Designing a nanobody against beta-hydroxyacyl-ACP dehydratase

The target is beta-hydroxyacyl-ACP dehydratase from Bacillaceae.

Target sequence: MNYMDLLPHQLPFRLVEKVDTYQPSKLLRTKLNTQKLYWLDNKEEVPYSIMLEGVAQTAVIFIQLETKPLQKNEFPVLGSVKSDYIQKAPLYGGMLSFEVKPLRIHDKQAILEGKVTSNNKIIMGCILTVGVQK

Starting nanobody, numbered sequentially along the chain: DVQLVESGGGLVQPGGSLRLSCAASESISSFNFVAWYRQGPGEQRELVAVITNDGEAYYADSVKGRFTISRDNAKNMVYLLMSNLRPEDTAVYYCNRNLRGPWGQGTQVTVSS

This is the structural model for those sequences.
């Protein structure tokens, strides 16, 4: 199964490139090569919005793996997000890792702990809610 | 870095209650969230409860309805009130902010008859 097919996003809006690790009911980790972000023009560091979107896309994959794939009349909804942006991530020469862990998953709704790392450094931590809307 | 120190653990019978405390070295009013985690023997550390800076609380299914997380900004404290404790709640409990570490020593909760 190509886990990326669970995302409703198309390029260039699909940020996450591959699933690195999936442990059912425990975690999902995905990866993005920062070289793919050069199309965002002359930035030296990865924008916060990209960090958040990467975690959100990872969460969308995770909830579908833990419950059911989205149906055609369903789309993911990001509810609340509380995040702590700890340090900058350089745009050049790196790999972003997006990891989500469940606090609660019920009926295509989830509360997740999110984490972004770059070259083994923690960049951002967050708590997010994800749901499905018809 | 902000230091968080856990306390209040102990030995308790099934069905009993404990209140865990998380003392912060700095004002917690600026924390976007604080969370309690637990780690049983040979297990991975798991998230148990979260409280946000605006007072919203979230719980793992295994503890929802039995545990209550709260914060007291004036005292720089976060609490976990555990009720109706079960043997499977036996673990070392940790609090942490923003996933940064460092982790504290934790506080041991043992639920045994």
């Amino acid at each position: 199964m190509n886990y990326m097919d669970l995302l409703p996003h198309q390029l260039p809006f699909r940020l996450v490139e591959k699933v690195d690790t999936y442990q059912p009911s425990k975690l999902l980790r995905t990866k993005l090569n920062t070289q793919k972000l050069y199309w965002l023009d002359n930035k030296e560091e990865v924008p916060y919005s990209i960090m958040l979107e990467g975690v959100a896309q990872t969460a969308v994959i995770f909830i579908q793996l833990e419950t059911k794939p989205l149906q055609k009349n369903e789309f993911p909804v990001l509810g609340s997000v509380k995040s702590d942006y700890i340090q900058k991530a350089p745009l050049y020469g790196g790999m972003l890792s997006f990891e989500v862990k469940p606090l609660r998953i019920h009926d295509k709704q989830a509360i997740l702990e999110g984490k972004v790392t770059s070259n083994n450094k923690i960049i951002m931590g967050c708590i997010l809610t994800v749901g499905v809307q018809k | 870095d902000v230091q968080l120190v856990e306390s209040g653990g102990g030995l308790v019978q099934p069905g009993g209650s404990l209140r865990l405390s998380c003392a912060a070295s700095e004002s917690i009013s600026s924390f976007n969230f604080v969370a309690w985690y637990r780690q049983g023997p040979g297990e991975q550390r798991e998230l148990v409860a979260v409280i946000t800076n605006d007072g919203e609380a979230y719980y793992a299914d295994s503890v929802k309805g039995r545990f209550t997380i709260s914060r007291d900004n004036a005292k720089n404290m976060v609490y976990l009130l555990m009720s109706n404790l079960r043997p499977e709640d036996t673990a070392v409990y940790y609090c942490n902010r923003n996933l940064r570490g460092p982790w504290g020593q934790g506080t041991q909760v043992t639920v045994s008859s």

Nothing here is measured in a lab: every structure and every effect on binding is a computer prediction.

1. Q: Compare F33L, in CDR1, with its parent, the starting design: which is predicted to bind more tightly?

A: Neither; they look about equivalent. The binder's F33 lies against target K82, G125, C126 and I127. Leucine keeps all but G125, which binder L99 also loses. A smaller hydrophobic side chain seems sufficient on these strands. The parent stays.

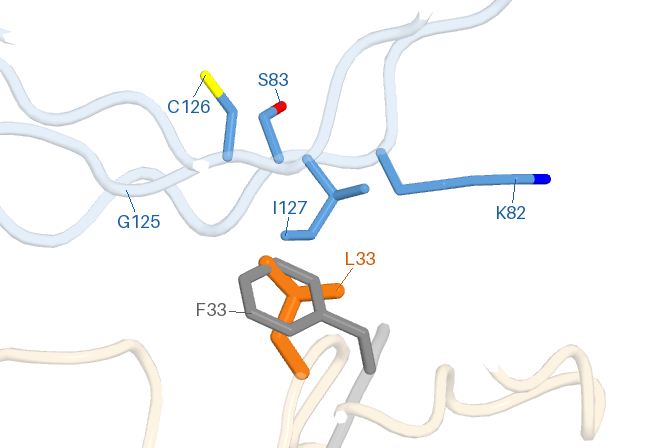
F33L beside target K82, S83 and G125 to I127, with the old side chain gray, the new one orange and the target's residues blue. Each close-up shows one of several predicted models, with close polar atoms joined by dashes; the text goes by what most predictions agree on, which may be fewer bonds.

2. Q: Is the CDR2 candidate E56S predicted to bind more tightly than the parent?

A: No, about as tightly. Neither glutamate nor serine makes lasting contact with the target, so removing the charge apparently matters little in this pose. The replacement is not kept.

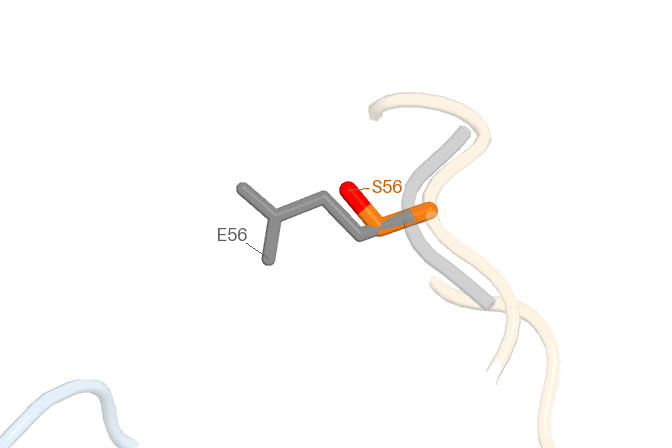
E56S, with no target residue near enough to draw.

3. Q: In brief, what is the expected effect of D54F, in CDR2, on binding?

A: It is expected to diminish binding. The binder's D54 forms a salt bridge with target K82, and the candidate cannot be placed reliably on the target. The bulky ring may fit poorly, or the charge may be missed because no other acid pairs with K82 in this parent. D54 stays.

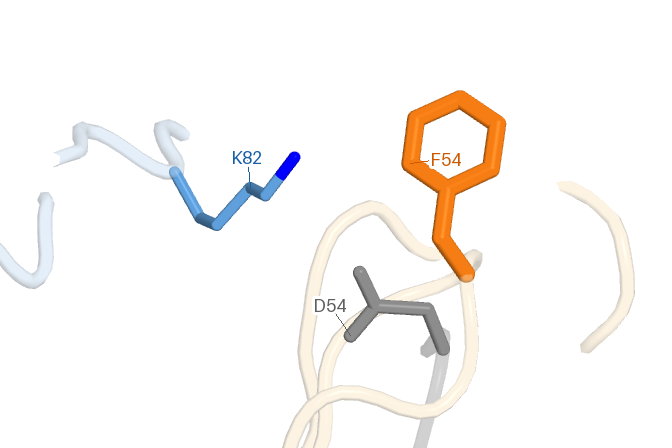
D54F near target K82.

4. Q: Assess whether N32D, in CDR1, damages predicted binding.

A: It does; predicted binding suffers. The binder's N32 hydrogen-bonds to the backbone of target S83, whereas the candidate's position is uncertain. Aspartate lacks asparagine's hydrogen-bond donor and brings a negative charge near target D84, either of which could explain the loss. N32 stays.

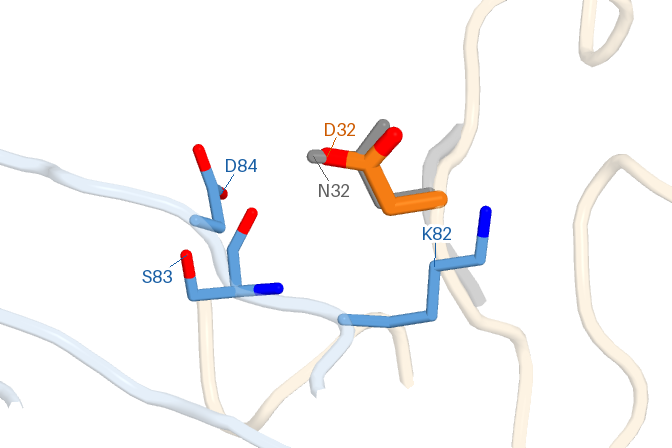
N32D laid onto the parent's pose, near target K82, S83 and D84.

5. Q: Which is predicted to bind more tightly, the CDR3 candidate L99T or the parent?

A: The parent. Its L99 rests against target E113 and G125, and with threonine no dependable pose emerges. A shorter, more polar side chain probably covers this surface less well. L99 stays.

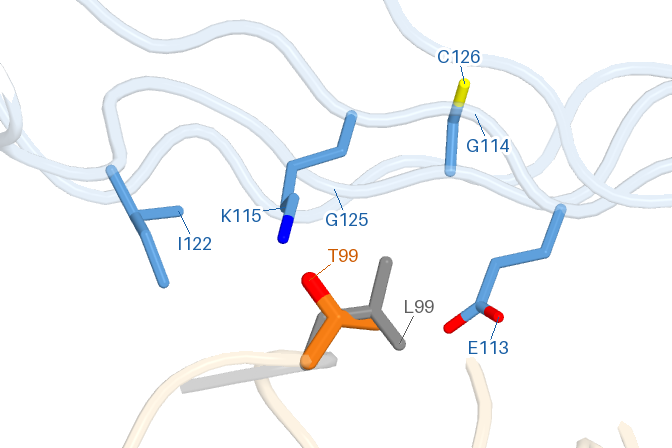
L99T near target E113, K115, I122 and G125.

6. Q: Does combining F33L in CDR1 with N98H in CDR3 give tighter predicted binding than the parent has?

A: Yes, tighter. The binder's N98 touches and hydrogen-bonds to target D84. Histidine instead hydrogen-bonds to target E113 and sets its ring against E113, G125 and C126. Binder L33 now meets target K82, S83 and C126, giving up phenylalanine's contacts with G125 and I127. Elsewhere, binder E56 gains a salt bridge to target K82, binder Y58 reaches target I127, and binder L99 leaves target G125.

Since F33L alone is neutral, histidine probably drives the gain, pairing with an acid while covering the surface beside a glycine. It may still need the room leucine leaves, as N98H is not tested alone. This candidate becomes the parent.

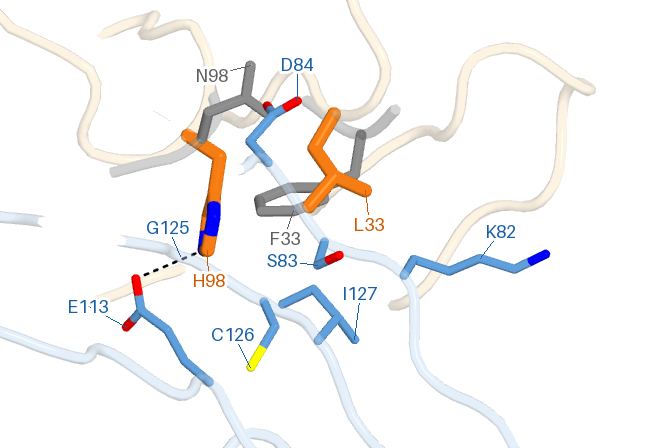
F33L and N98H among target K82, S83, D84, E113, G125 and C126.

7. Q: What effect on binding is expected from Y58P together with Y59F, both in CDR2?

A: Binding is expected to diminish sharply. The binder's Y58 covers hydrophobic target I111 and I127, while its Y59 only grazes target L103 and R104. The candidate has no trustworthy placement. Proline removes the aromatic ring and may distort the binder's strand, but its effect cannot be separated from that of Y59F. Both tyrosines stay.

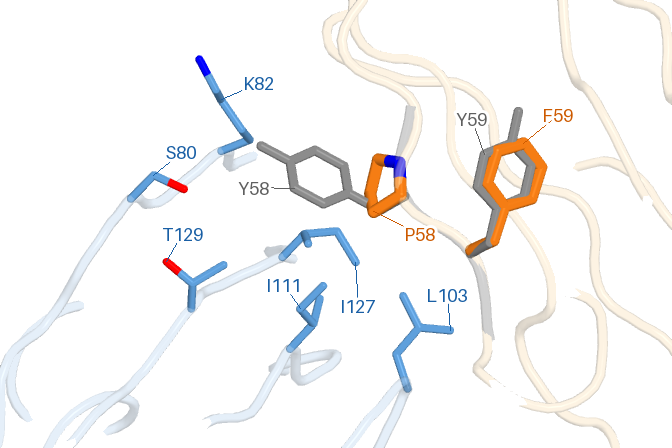
Y58P and Y59F laid onto the parent's pose, near target L103, I111 and I127.

8. Q: Assess whether D54M, in CDR2, harms predicted binding.

A: It doesn't; predicted binding is about stable. The salt bridge from binder D54 to target K82 goes, and methionine finds no regular partner. Meanwhile, binder R100 gains a salt bridge to target D84 and a hydrogen bond to the backbone of target Y85. These gains, or binder E56 pairing with K82, may compensate, and flexible methionine may fit more easily than phenylalanine. The parent is unchanged.

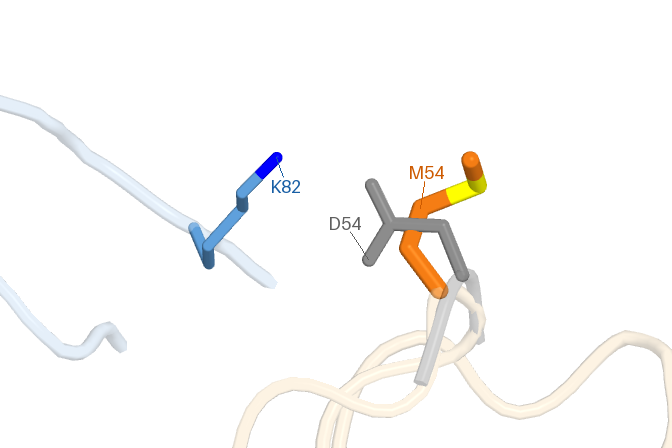
D54M near target K82.

9. Q: Compare R100F, in CDR3, with the parent: which is modelled as the tighter binder?

A: The parent, by a wide margin. Its R100 leans on I86 in a target loop, and the candidate cannot be positioned with confidence. That contact alone does not explain so large a drop. Arginine's flexibility, or its positive charge near target D84, may matter. R100 stays.

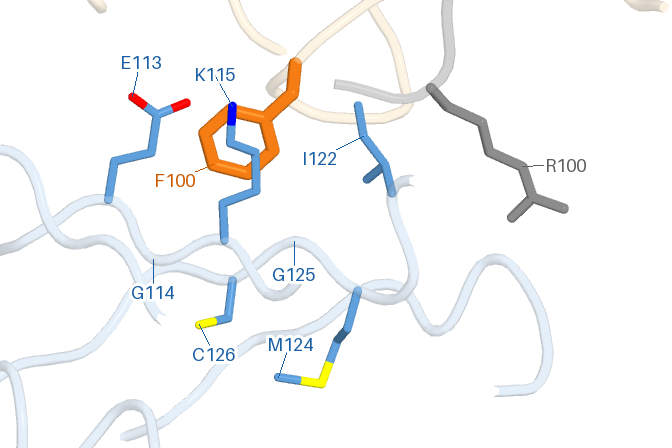
R100F laid onto the parent's pose, near target E113, K115, I122 and M124.

10. Q: Is the candidate with Y59M in CDR2 and R100L in CDR3 predicted to bind more tightly than the parent?

A: No, far less tightly. The parent's Y59 brushes target L103 and R104, and its R100 contacts target I86; the candidate's pose is unresolved. The result echoes R100F and suggests that hydrophobicity cannot stand in for arginine, though Y59M may contribute. Neither replacement is kept.

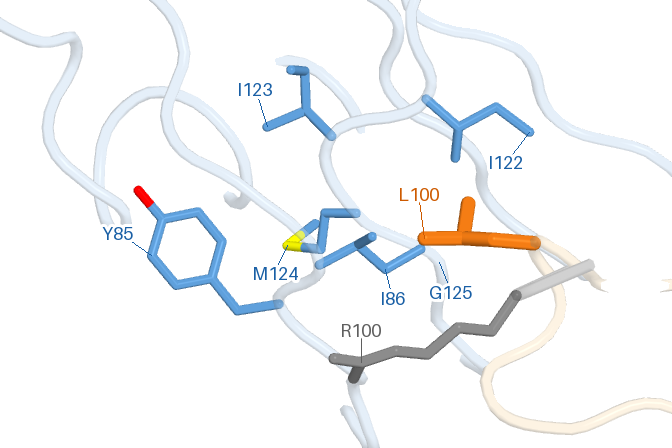
R100L laid onto the parent's pose, near target Y85, I86, I122 and M124.

11. Q: Briefly, how are L33Y in CDR1 and L99K in CDR3 together expected to affect binding?

A: They are expected to diminish it greatly. In the parent, L33 sits against target K82, S83 and C126, and L99 against target K115. No reliable arrangement is found for the candidate. Tyrosine may crowd its site, and lysine could repel K115, but this pair alone cannot apportion the loss. Both leucines stay.

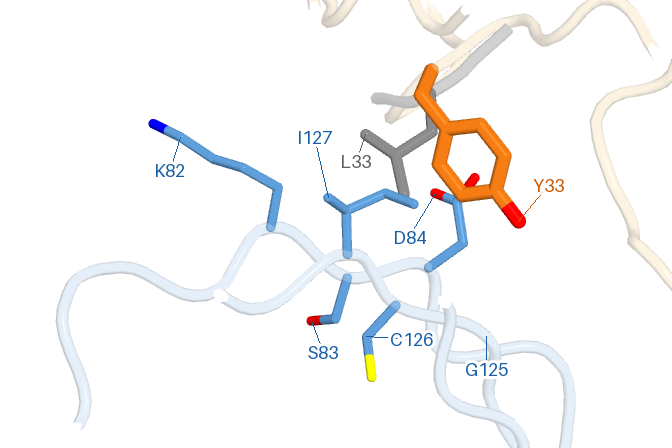
L33Y laid onto the parent's pose, near target K82, S83, D84 and C126.

12. Q: Assess whether L33Y on its own damages predicted binding.

A: It does; predicted binding suffers, though less than with the pair, which suggests that L99K adds harm. Leucine's fit against target K82, S83 and C126 gives way to an uncertain pose. Phenylalanine is tolerated here in the starting design, so the trouble may be tyrosine's hydroxyl, or a lack of room now that the binder carries H98. The parent stays.

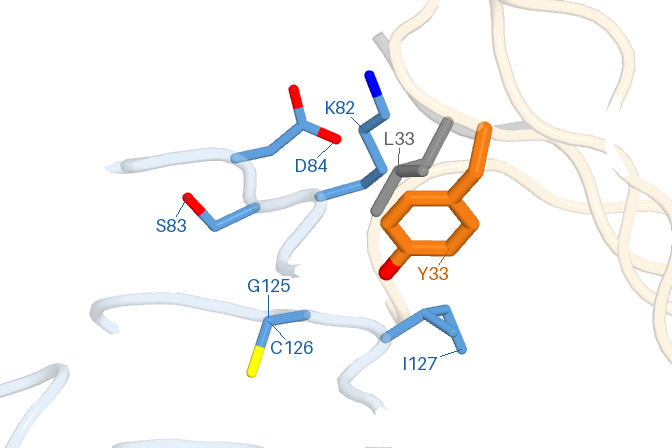
L33Y near target K82, S83, D84 and C126.

13. Q: Which is predicted to bind more tightly, the parent or a candidate with L33R in CDR1 and Y58F in CDR2?

A: The parent, by far. Its L33 contacts target K82, S83 and C126, and its Y58 contacts target I111 and I127, while the candidate has no convincing placement. Arginine would put a positive charge beside K82, a plausible cause, but loss of the tyrosine hydroxyl is not tested separately. Neither is kept.

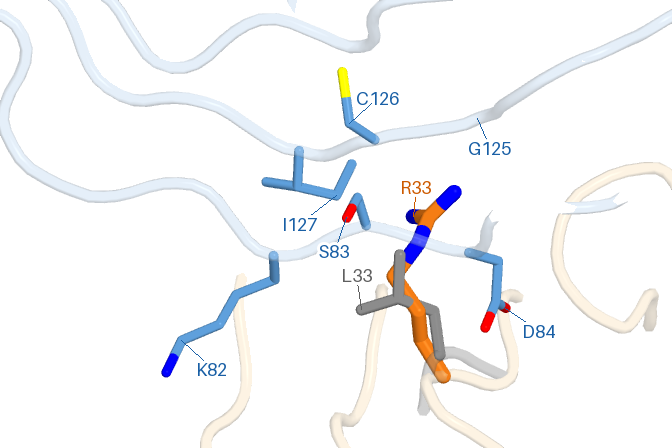
L33R laid onto the parent's pose, near target K82, S83, D84 and C126.

14. Q: Do D54Q in CDR2 and R97S in CDR3 together make predicted binding tighter than the parent's?

A: No, much weaker. Binder D54 pairs with target K82, and binder R97 only skims target D84; with both neutralized, the pose is in doubt. The tolerance of D54M casts suspicion on R97S, perhaps through lost attraction to D84 or an altered loop shape, but neither replacement is isolated. The parent stays.

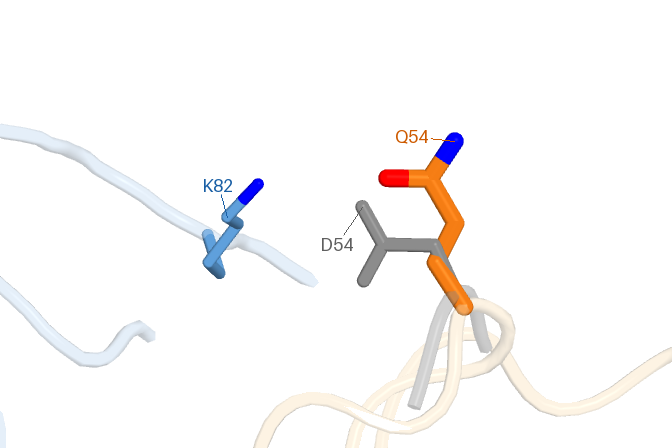
D54Q laid onto the parent's pose, near target K82.

15. Q: What is the expected effect of F31I, in CDR1, on binding?

A: It is expected to enhance binding greatly. The binder's F31 has no persistent target contact, and isoleucine only just reaches target D84. The larger changes lie elsewhere: binder N32 and L33 gain backbone hydrogen bonds to D84, and binder L99 gains contact with target I122, although binder Y37 loses its hydrogen bond to target E113. The smaller, branched side chain probably lets CDR1 settle against the target strand. This candidate becomes the parent.

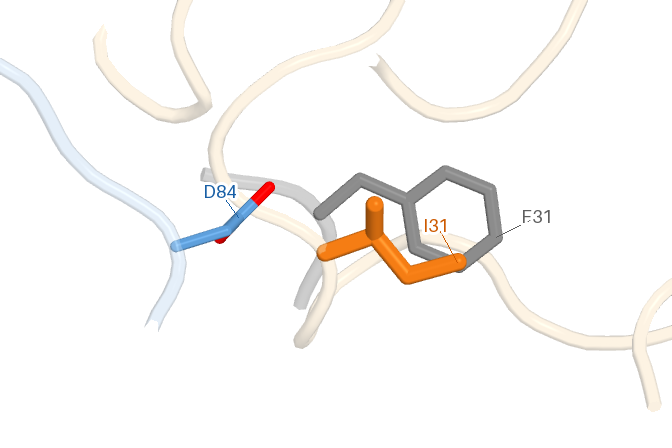
F31I beside target D84.

16. Q: Assess whether E56S, in CDR2, damages predicted binding in this parent.

A: It doesn't; predicted binding improves. Binder E56 gives up its salt bridge with target K82, which serine scarcely touches, and binder D54 regains its own bridge to that lysine. The two acids may compete for K82. That would explain why the same replacement is neutral in the starting design, where E56 does not engage the target. It is kept.

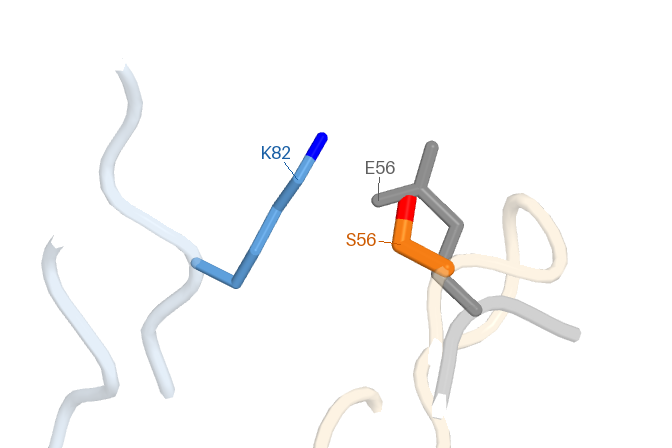
E56S beside target K82.

The best design overall carries F31I, F33L, E56S and N98H. It is predicted to bind far better than the starting design, with moderate confidence in the modelled interface.

Final sequence: DVQLVESGGGLVQPGGSLRLSCAASESISSINLVAWYRQGPGEQRELVAVITNDGSAYYADSVKGRFTISRDNAKNMVYLLMSNLRPEDTAVYYCNRHLRGPWGQGTQVTVSS

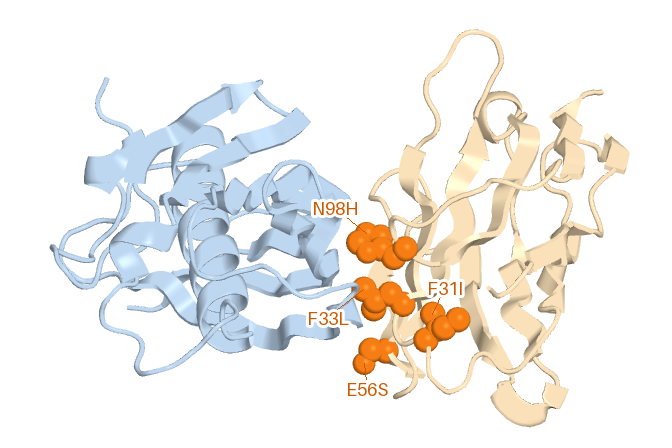
The final complex, with the target pale blue, the binder pale orange and the side chains that differ from the start as orange spheres.

For this target, the predictions favor a CDR1 that lies close along target K82 to D84. That means isoleucine rather than phenylalanine at binder position 31, a neutral hydrogen-bonding asparagine at 32, and a compact hydrophobic residue such as leucine at 33. In CDR2, they favor aspartate at 54 facing target K82, serine rather than a second acid at 56, and tyrosine at 58 over target I111 and I127.

In CDR3, they favor histidine at 98 against target E113, G125 and C126, leucine at 99 against target K115 and I122, and arginine at 100 beside target I86. The binder's V50 also meets target I127, and its framework L47 and D61 meet target L103 and R104, though these positions are never varied.

The predictions argue against N32D, L33Y, D54F, L99T and R100F, each unfavorable alone. L33R, Y58P, R97S, L99K and R100L also call for caution, although they are tested only in pairs.